# Designing a minibinder for a Paracoccaceae head decoration protein

A phenylalanine near the C terminus marks this site on the head decoration protein of Paracoccaceae, where helix and strand residues meet the two ends of the target chain.

Target sequence: MTTLSNDVLDAGLQEIRDAASPVLYLCSQEPTTYAEASSTYKLGTKASPTIGAQAPRTGGGRKIEIGTFTDGTVDATGTATHWALVDGATSRLLATLPVPAPQAVTSGNPLSLTSAIEIGFSPAA

Starting binder sequence: SEELERFIDRMIEAVKKGENEKELKREFKKEFAGKSEEEIQKAIMKQLFKYPMPDQNAMLEKILKIAGLEEDDD

This is the structural model for those sequences.
Amino acid sequence: MTTLSNDVLDAGLQEIRDAASPVLYLCSQEPTTYAEASSTYKLGTKASPTIGAQAPRTGGGRKIEIGTFTDGTVDATGTATHWALVDGATSRLLATLPVPAPQAVTSGNPLSLTSAIEIGFSPAA
Amino acid sequence: SEELERFIDRMIEAVKKGENEKELKREFKKEFAGKSEEEIQKAIMKQLFKYPMPDQNAMLEKILKIAGLEEDDD
């Protein structure tokens, strides 16, 4: 497998960091489109999440992190399985990440992230 | 470039569906011969982060081969 340089990995991650209107959705299924993340499967919303700078990933490669928050909103009752980061300005799905275990959520409650979510690439070596 | 990114999306979809990748490899070489390896690699990484994939490393390897950047090229 070709080893990609840190500069190449960081350029890919920079596209995510450059999102003009980032939104983090909590979803009942893994979305594959913007519409699935932002509507069909949406259970919760955190607008304008903090997205950190490129950094080394444990075990190799590069990462960025979605920072913690306590002020999101659960929009619908259901069982959450995935996070989805989108750019609302361009209607693009940027990344999905599983929750550690399916979690029931209730409409109207606050949505919190208590540990940063890593987005990155870890080459096999 | 948007053109390169859209083509990489076609490559990803073809690999997911198990379609014949040989035609995409020929088209890619014809249409993007002027792009640097680094530019192609950056575009590939951008598109890979857009979609959930069970095996991102395996997908990356296949896309690099279609783009002509991996050792097993025809």

All structures and outcomes here are computed rather than measured, and real binding may differ. Each variant makes one replacement in the parent sequence, meaning the best design so far. The starting binder has no reliably predicted position on the target, so its contacts are unknown.

## 1. L to Y at position 64

Binder L64, in helix 4, becomes a larger, aromatic residue. Taken alone, this variant may well bind less tightly than the parent sequence, according to the prediction. Its placement remains uncertain, so no contact explains the loss.

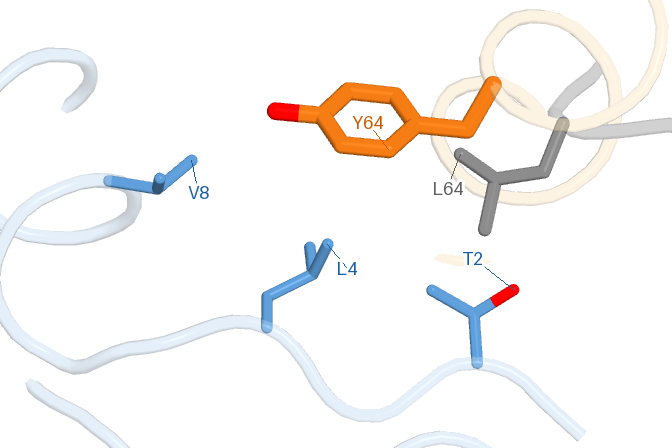
L to Y at position 64, with the old side chain gray, the new one orange, and target T2, L4 and V8 blue. Each close-up shows one of several predicted models, with close polar atoms joined by dashes; some don't hold up in repeat predictions, and the text doesn't count them.

## 2. F to A at position 49

Binder F49, in helix 3, loses its ring. Given this replacement, the variant is expected to fall short of the parent sequence. No dependable pose emerges, though the loss of nonpolar surface is a plausible cause.

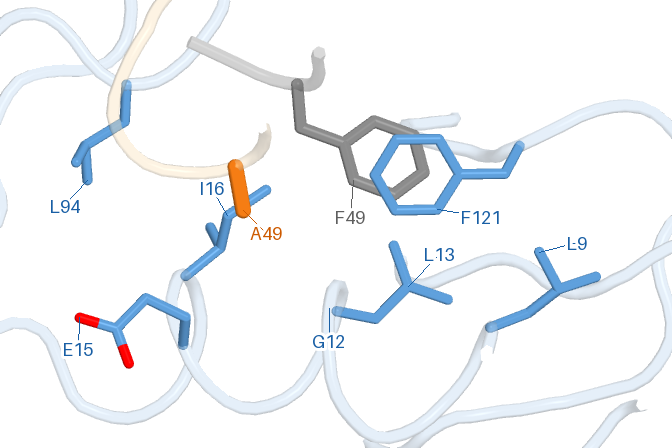
F to A at position 49, with target residues including G12, L13, I16 and F121.

## 3. K to A at position 50

Binder K50, also in helix 3, trades its long, positive side chain for a methyl group. In summary, the prediction is a setback. With neither binder firmly placed, the roles of charge and length are unclear.

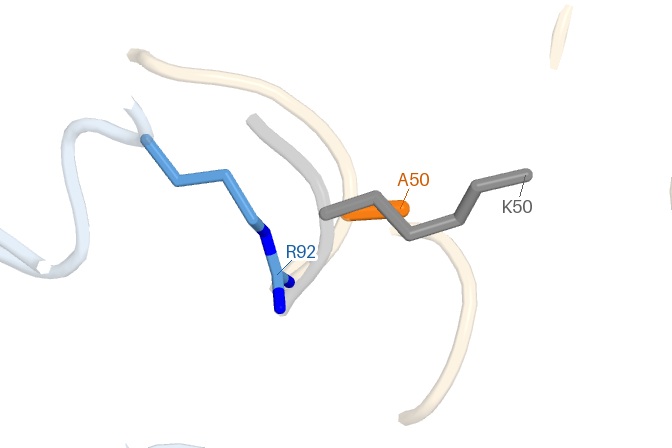
K to A at position 50 near target R92, with the old binder overlaid on the new pose.

## 4. K to Q at position 42

Binder K42, in helix 3, becomes neutral while staying polar. With glutamine here, predicted affinity falls. The binder still lacks a defined position, so removing this charge is apparently not helpful by itself.

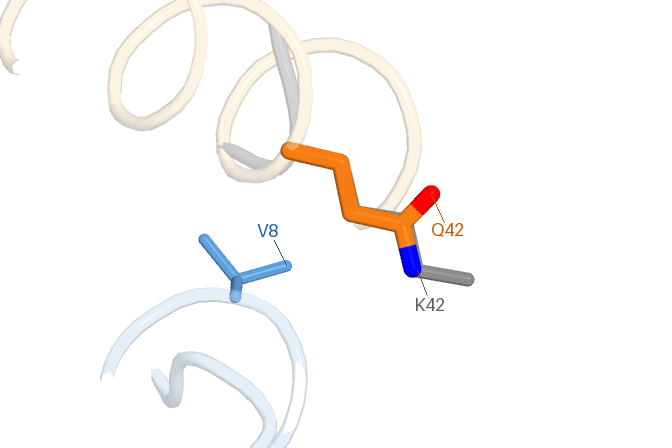
K to Q at position 42 near target V8, with the old binder overlaid on the new pose.

## 5. E to M at position 70

Binder E70, in the acidic terminal loop, becomes a flexible, nonpolar residue. Taken alone, this replacement is predicted to loosen binding. The complex is too uncertain to show why.

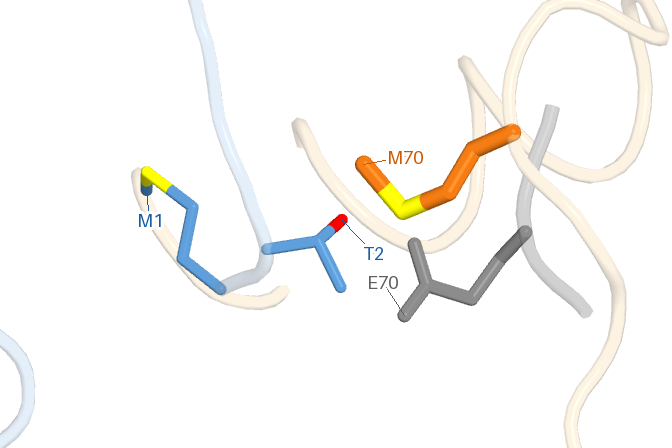
E to M at position 70, with target M1 and T2.

## 6. L to Q at position 64

Binder L64 now takes a polar amide. Given glutamine, the variant is expected to trail the parent sequence, again without a settled pose. Since tyrosine also loses, helix 4 may prefer leucine's shape and purely hydrocarbon character.

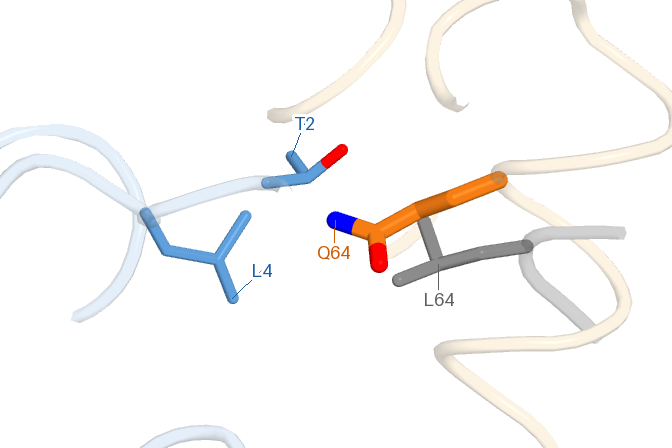
L to Q at position 64, with target T2 and L4.

## 7. E to L at position 70

Binder E70 exchanges its negative charge for a branched hydrocarbon. The computed result is a setback, with placement still unresolved. Both nonpolar replacements lose here, suggesting that glutamate suits this loop better.

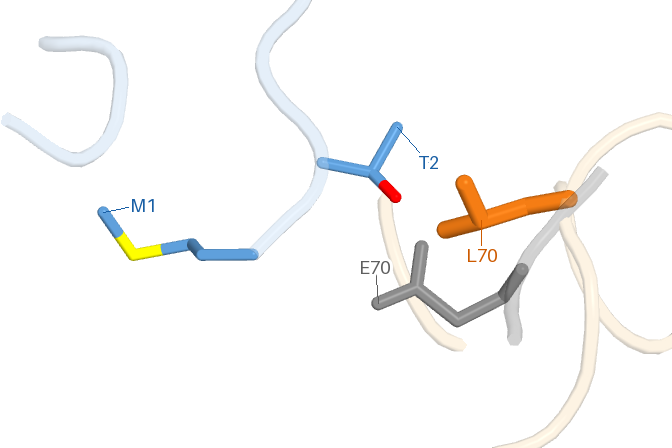
E to L at position 70, with target M1 and T2.

## 8. K to I at position 42

Binder K42, whose partners are unknown, becomes a compact hydrophobic residue. With isoleucine, predicted affinity rises sharply, and this variant becomes the parent sequence.

The binder now has a well-defined pose, with I42 resting against V8 and A11 on a target helix. These small nonpolar residues probably welcome a hydrocarbon, whereas lysine or glutamine would have to shed water from a polar tip without gaining a partner.

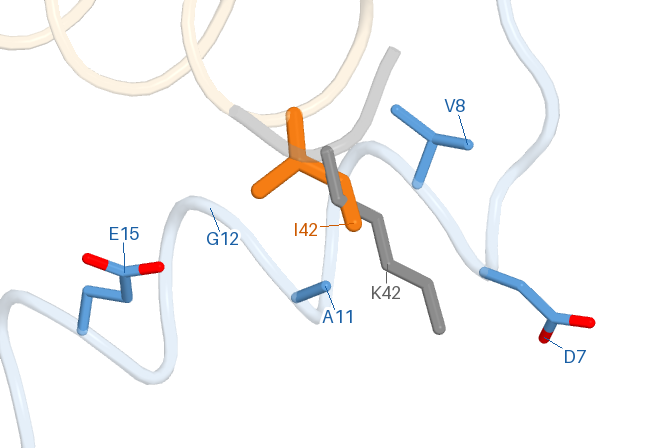
K to I at position 42, with target D7, V8, A11, G12 and E15.

## 9. E to A at position 5

Binder E5, in helix 1, forms a salt bridge with target R92 but also lies near the like charge of target E15. Taken alone, the alanine variant is predicted to bind less tightly than the parent sequence.

A5 makes no lasting target contact, and binder K50 loses its packing against target L94. These losses, including the salt bridge, seem to outweigh any relief from repulsion.

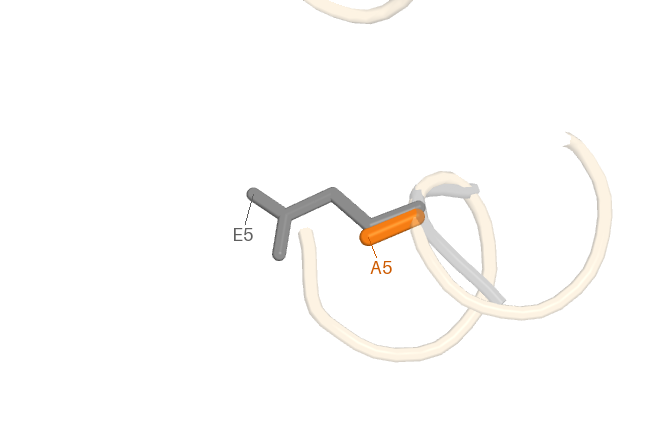
E to A at position 5, with the old binder overlaid on the new pose and no target residue close enough to draw.

## 10. K to L at position 50

Binder K50 lies against target L93 and L94, and its backbone hydrogen bonds to target T96. Given leucine, the variant is expected to fall short of the parent sequence.

L50 keeps the same contacts, so they do not explain the decline. Alanine also loses in the starting binder, which may point to a role for lysine's charge or reach.

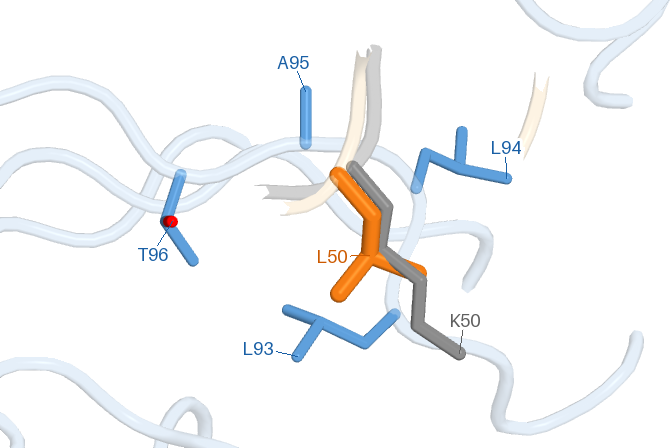
K to L at position 50, with target L93, L94, A95 and T96.

## 11. N to F at position 57

Binder N57, in helix 4, nestles against target F121, P123 and A124 and hydrogen bonds to the backbone of target S122 and A124. In summary, phenylalanine is a large predicted setback.

The binder can no longer be placed reliably. A phenyl ring cannot reproduce the amide's hydrogen bonds and may also crowd the target's tail.

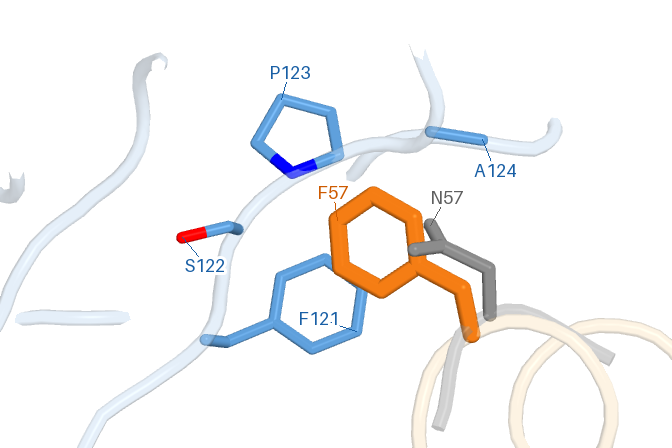
N to F at position 57, overlaid on the earlier pose, with target F121, S122, P123 and A124.

## 12. Y to H at position 51

Binder Y51, in the loop after helix 3, only grazes target E30, T32 and T96. With histidine, modelled affinity rises substantially, and the replacement joins I42 in the parent sequence.

H51 just brushes target E30, and binder E5 is no longer close to target E15. A smaller ring may fit more easily, and repulsion may ease, but such modest changes do not fully explain the gain.

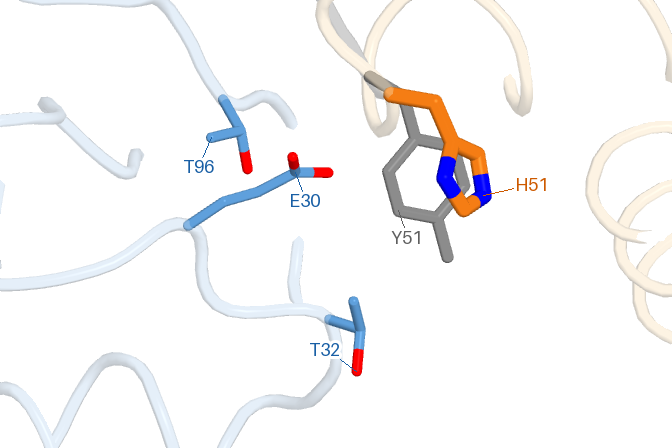
Y to H at position 51, with target E30, T32 and T96.

## 13. L to K at position 60

Binder L60, in helix 4, packs against target L4 and F121, linking the two ends of the target chain. Taken alone, the lysine variant is predicted to bind far less tightly than the parent sequence.

The pose becomes uncertain, probably because burying a charge against these hydrophobic residues is costly.

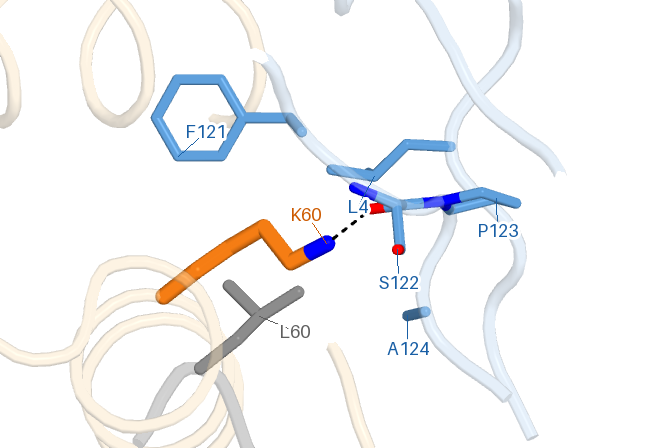
L to K at position 60, with target L4, F121, S122, P123 and A124.

## 14. L to D at position 60

The same binder leucine, against target L4 and F121, becomes short and negative. Given aspartate, the variant is expected to fall far short of the parent sequence.

Again no trustworthy pose remains. Since both charges fare badly, the likely requirement is nonpolar packing.

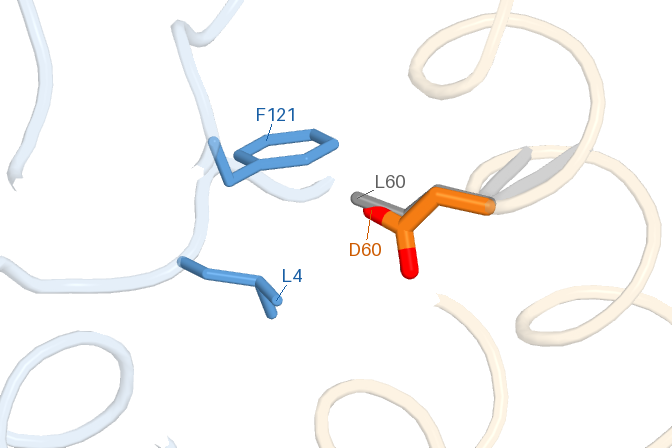
L to D at position 60, overlaid on the earlier pose, with target L4 and F121.

## 15. N to L at position 57

Binder N57, which hydrogen bonds to the backbone of target S122 and A124, becomes a hydrocarbon of similar size. The computed verdict is a large setback.

The defined pose disappears, as with phenylalanine. Missing hydrogen bonds therefore look like a better explanation than bulk alone.

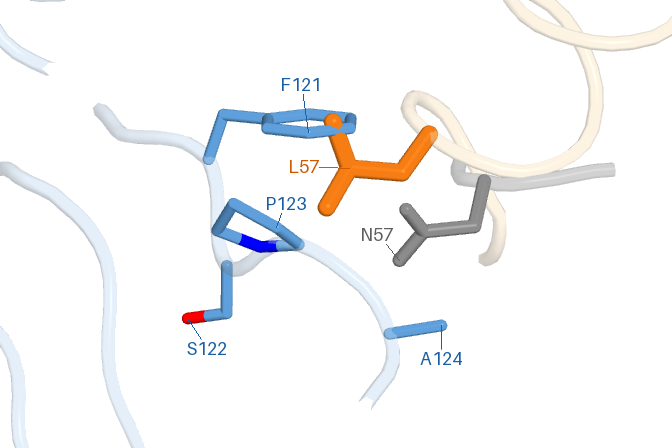
N to L at position 57, overlaid on the earlier pose, with target F121, S122, P123 and A124.

## 16. M to L at position 45

Binder M45, in helix 3, sits against target L4, L9 and F121. With leucine, predicted affinity rises, and the replacement enters the parent sequence.

L45 keeps those partners, and binder L48 now reaches target F121. However, binder I42 loses target V8, and binder E5 again approaches target E15. The less flexible leucine may seat the helix better around F121, outweighing these costs.

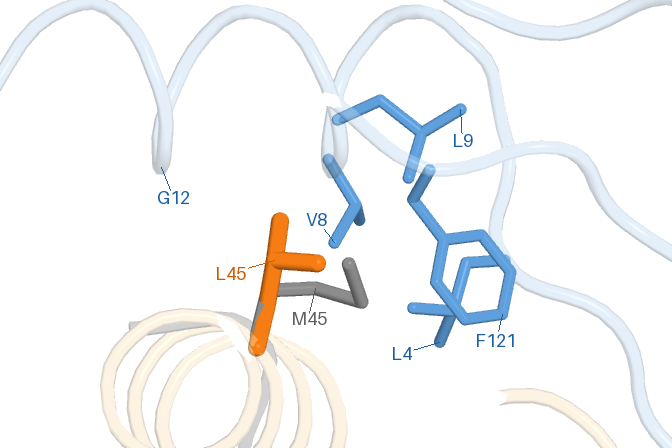
M to L at position 45, with target L4, V8, L9, G12 and F121.

## 17. E to N at position 61

Binder E61, in helix 4, makes only glancing contact with target M1. Taken alone, the asparagine variant is predicted to bind about as tightly as the parent sequence, which is retained.

N61 skims target T2. Binder E2 gains a salt bridge with target R92, and the backbone of binder L69 hydrogen bonds to target T2, without clear benefit. Position 61 is probably peripheral.

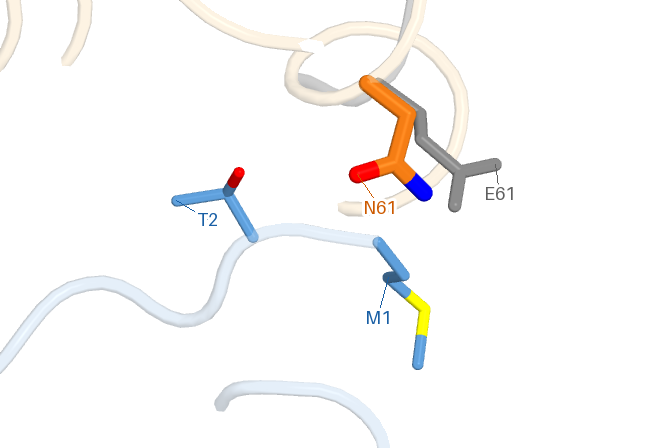
E to N at position 61, with target M1 and T2.

## What the target wants from a binder

The best design is variant 16, combining K to I at position 42, M to L at position 45 and Y to H at position 51. It has a confidently modelled interface and is predicted to bind far better than the start.

Final sequence: SEELERFIDRMIEAVKKGENEKELKREFKKEFAGKSEEEIQIAILKQLFKHPMPDQNAMLEKILKIAGLEEDDD

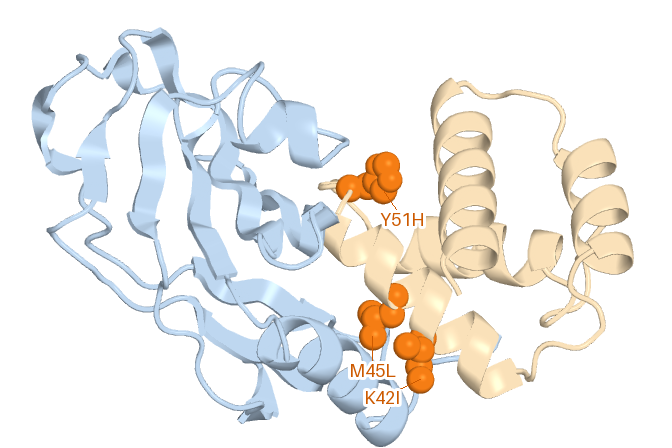
The final complex, with the target pale blue, the binder pale orange, and side chains that differ from the start as orange spheres.

The predictions favor a hydrophobic cluster around target F121, supplied by binder L45, L48 and L60, with isoleucine at position 42 against target A11. Binder F49 lies among target G12, L13, I16, A95, I119 and G120, while binder K50 covers target L93 and L94. Both hydrogen bond through their backbones to target T96.

The predictions also favor particular polar residues on the binder: asparagine at 57 to hold the backbone of the target's tail, histidine over tyrosine at 51, and the original charged residues at 5, 50 and 70. They argue against a charge at 60, a hydrophobic residue at 57, a polar one at 42, removing the ring at 49, and exchanging binder L64, which rests against target T2, for tyrosine or glutamine.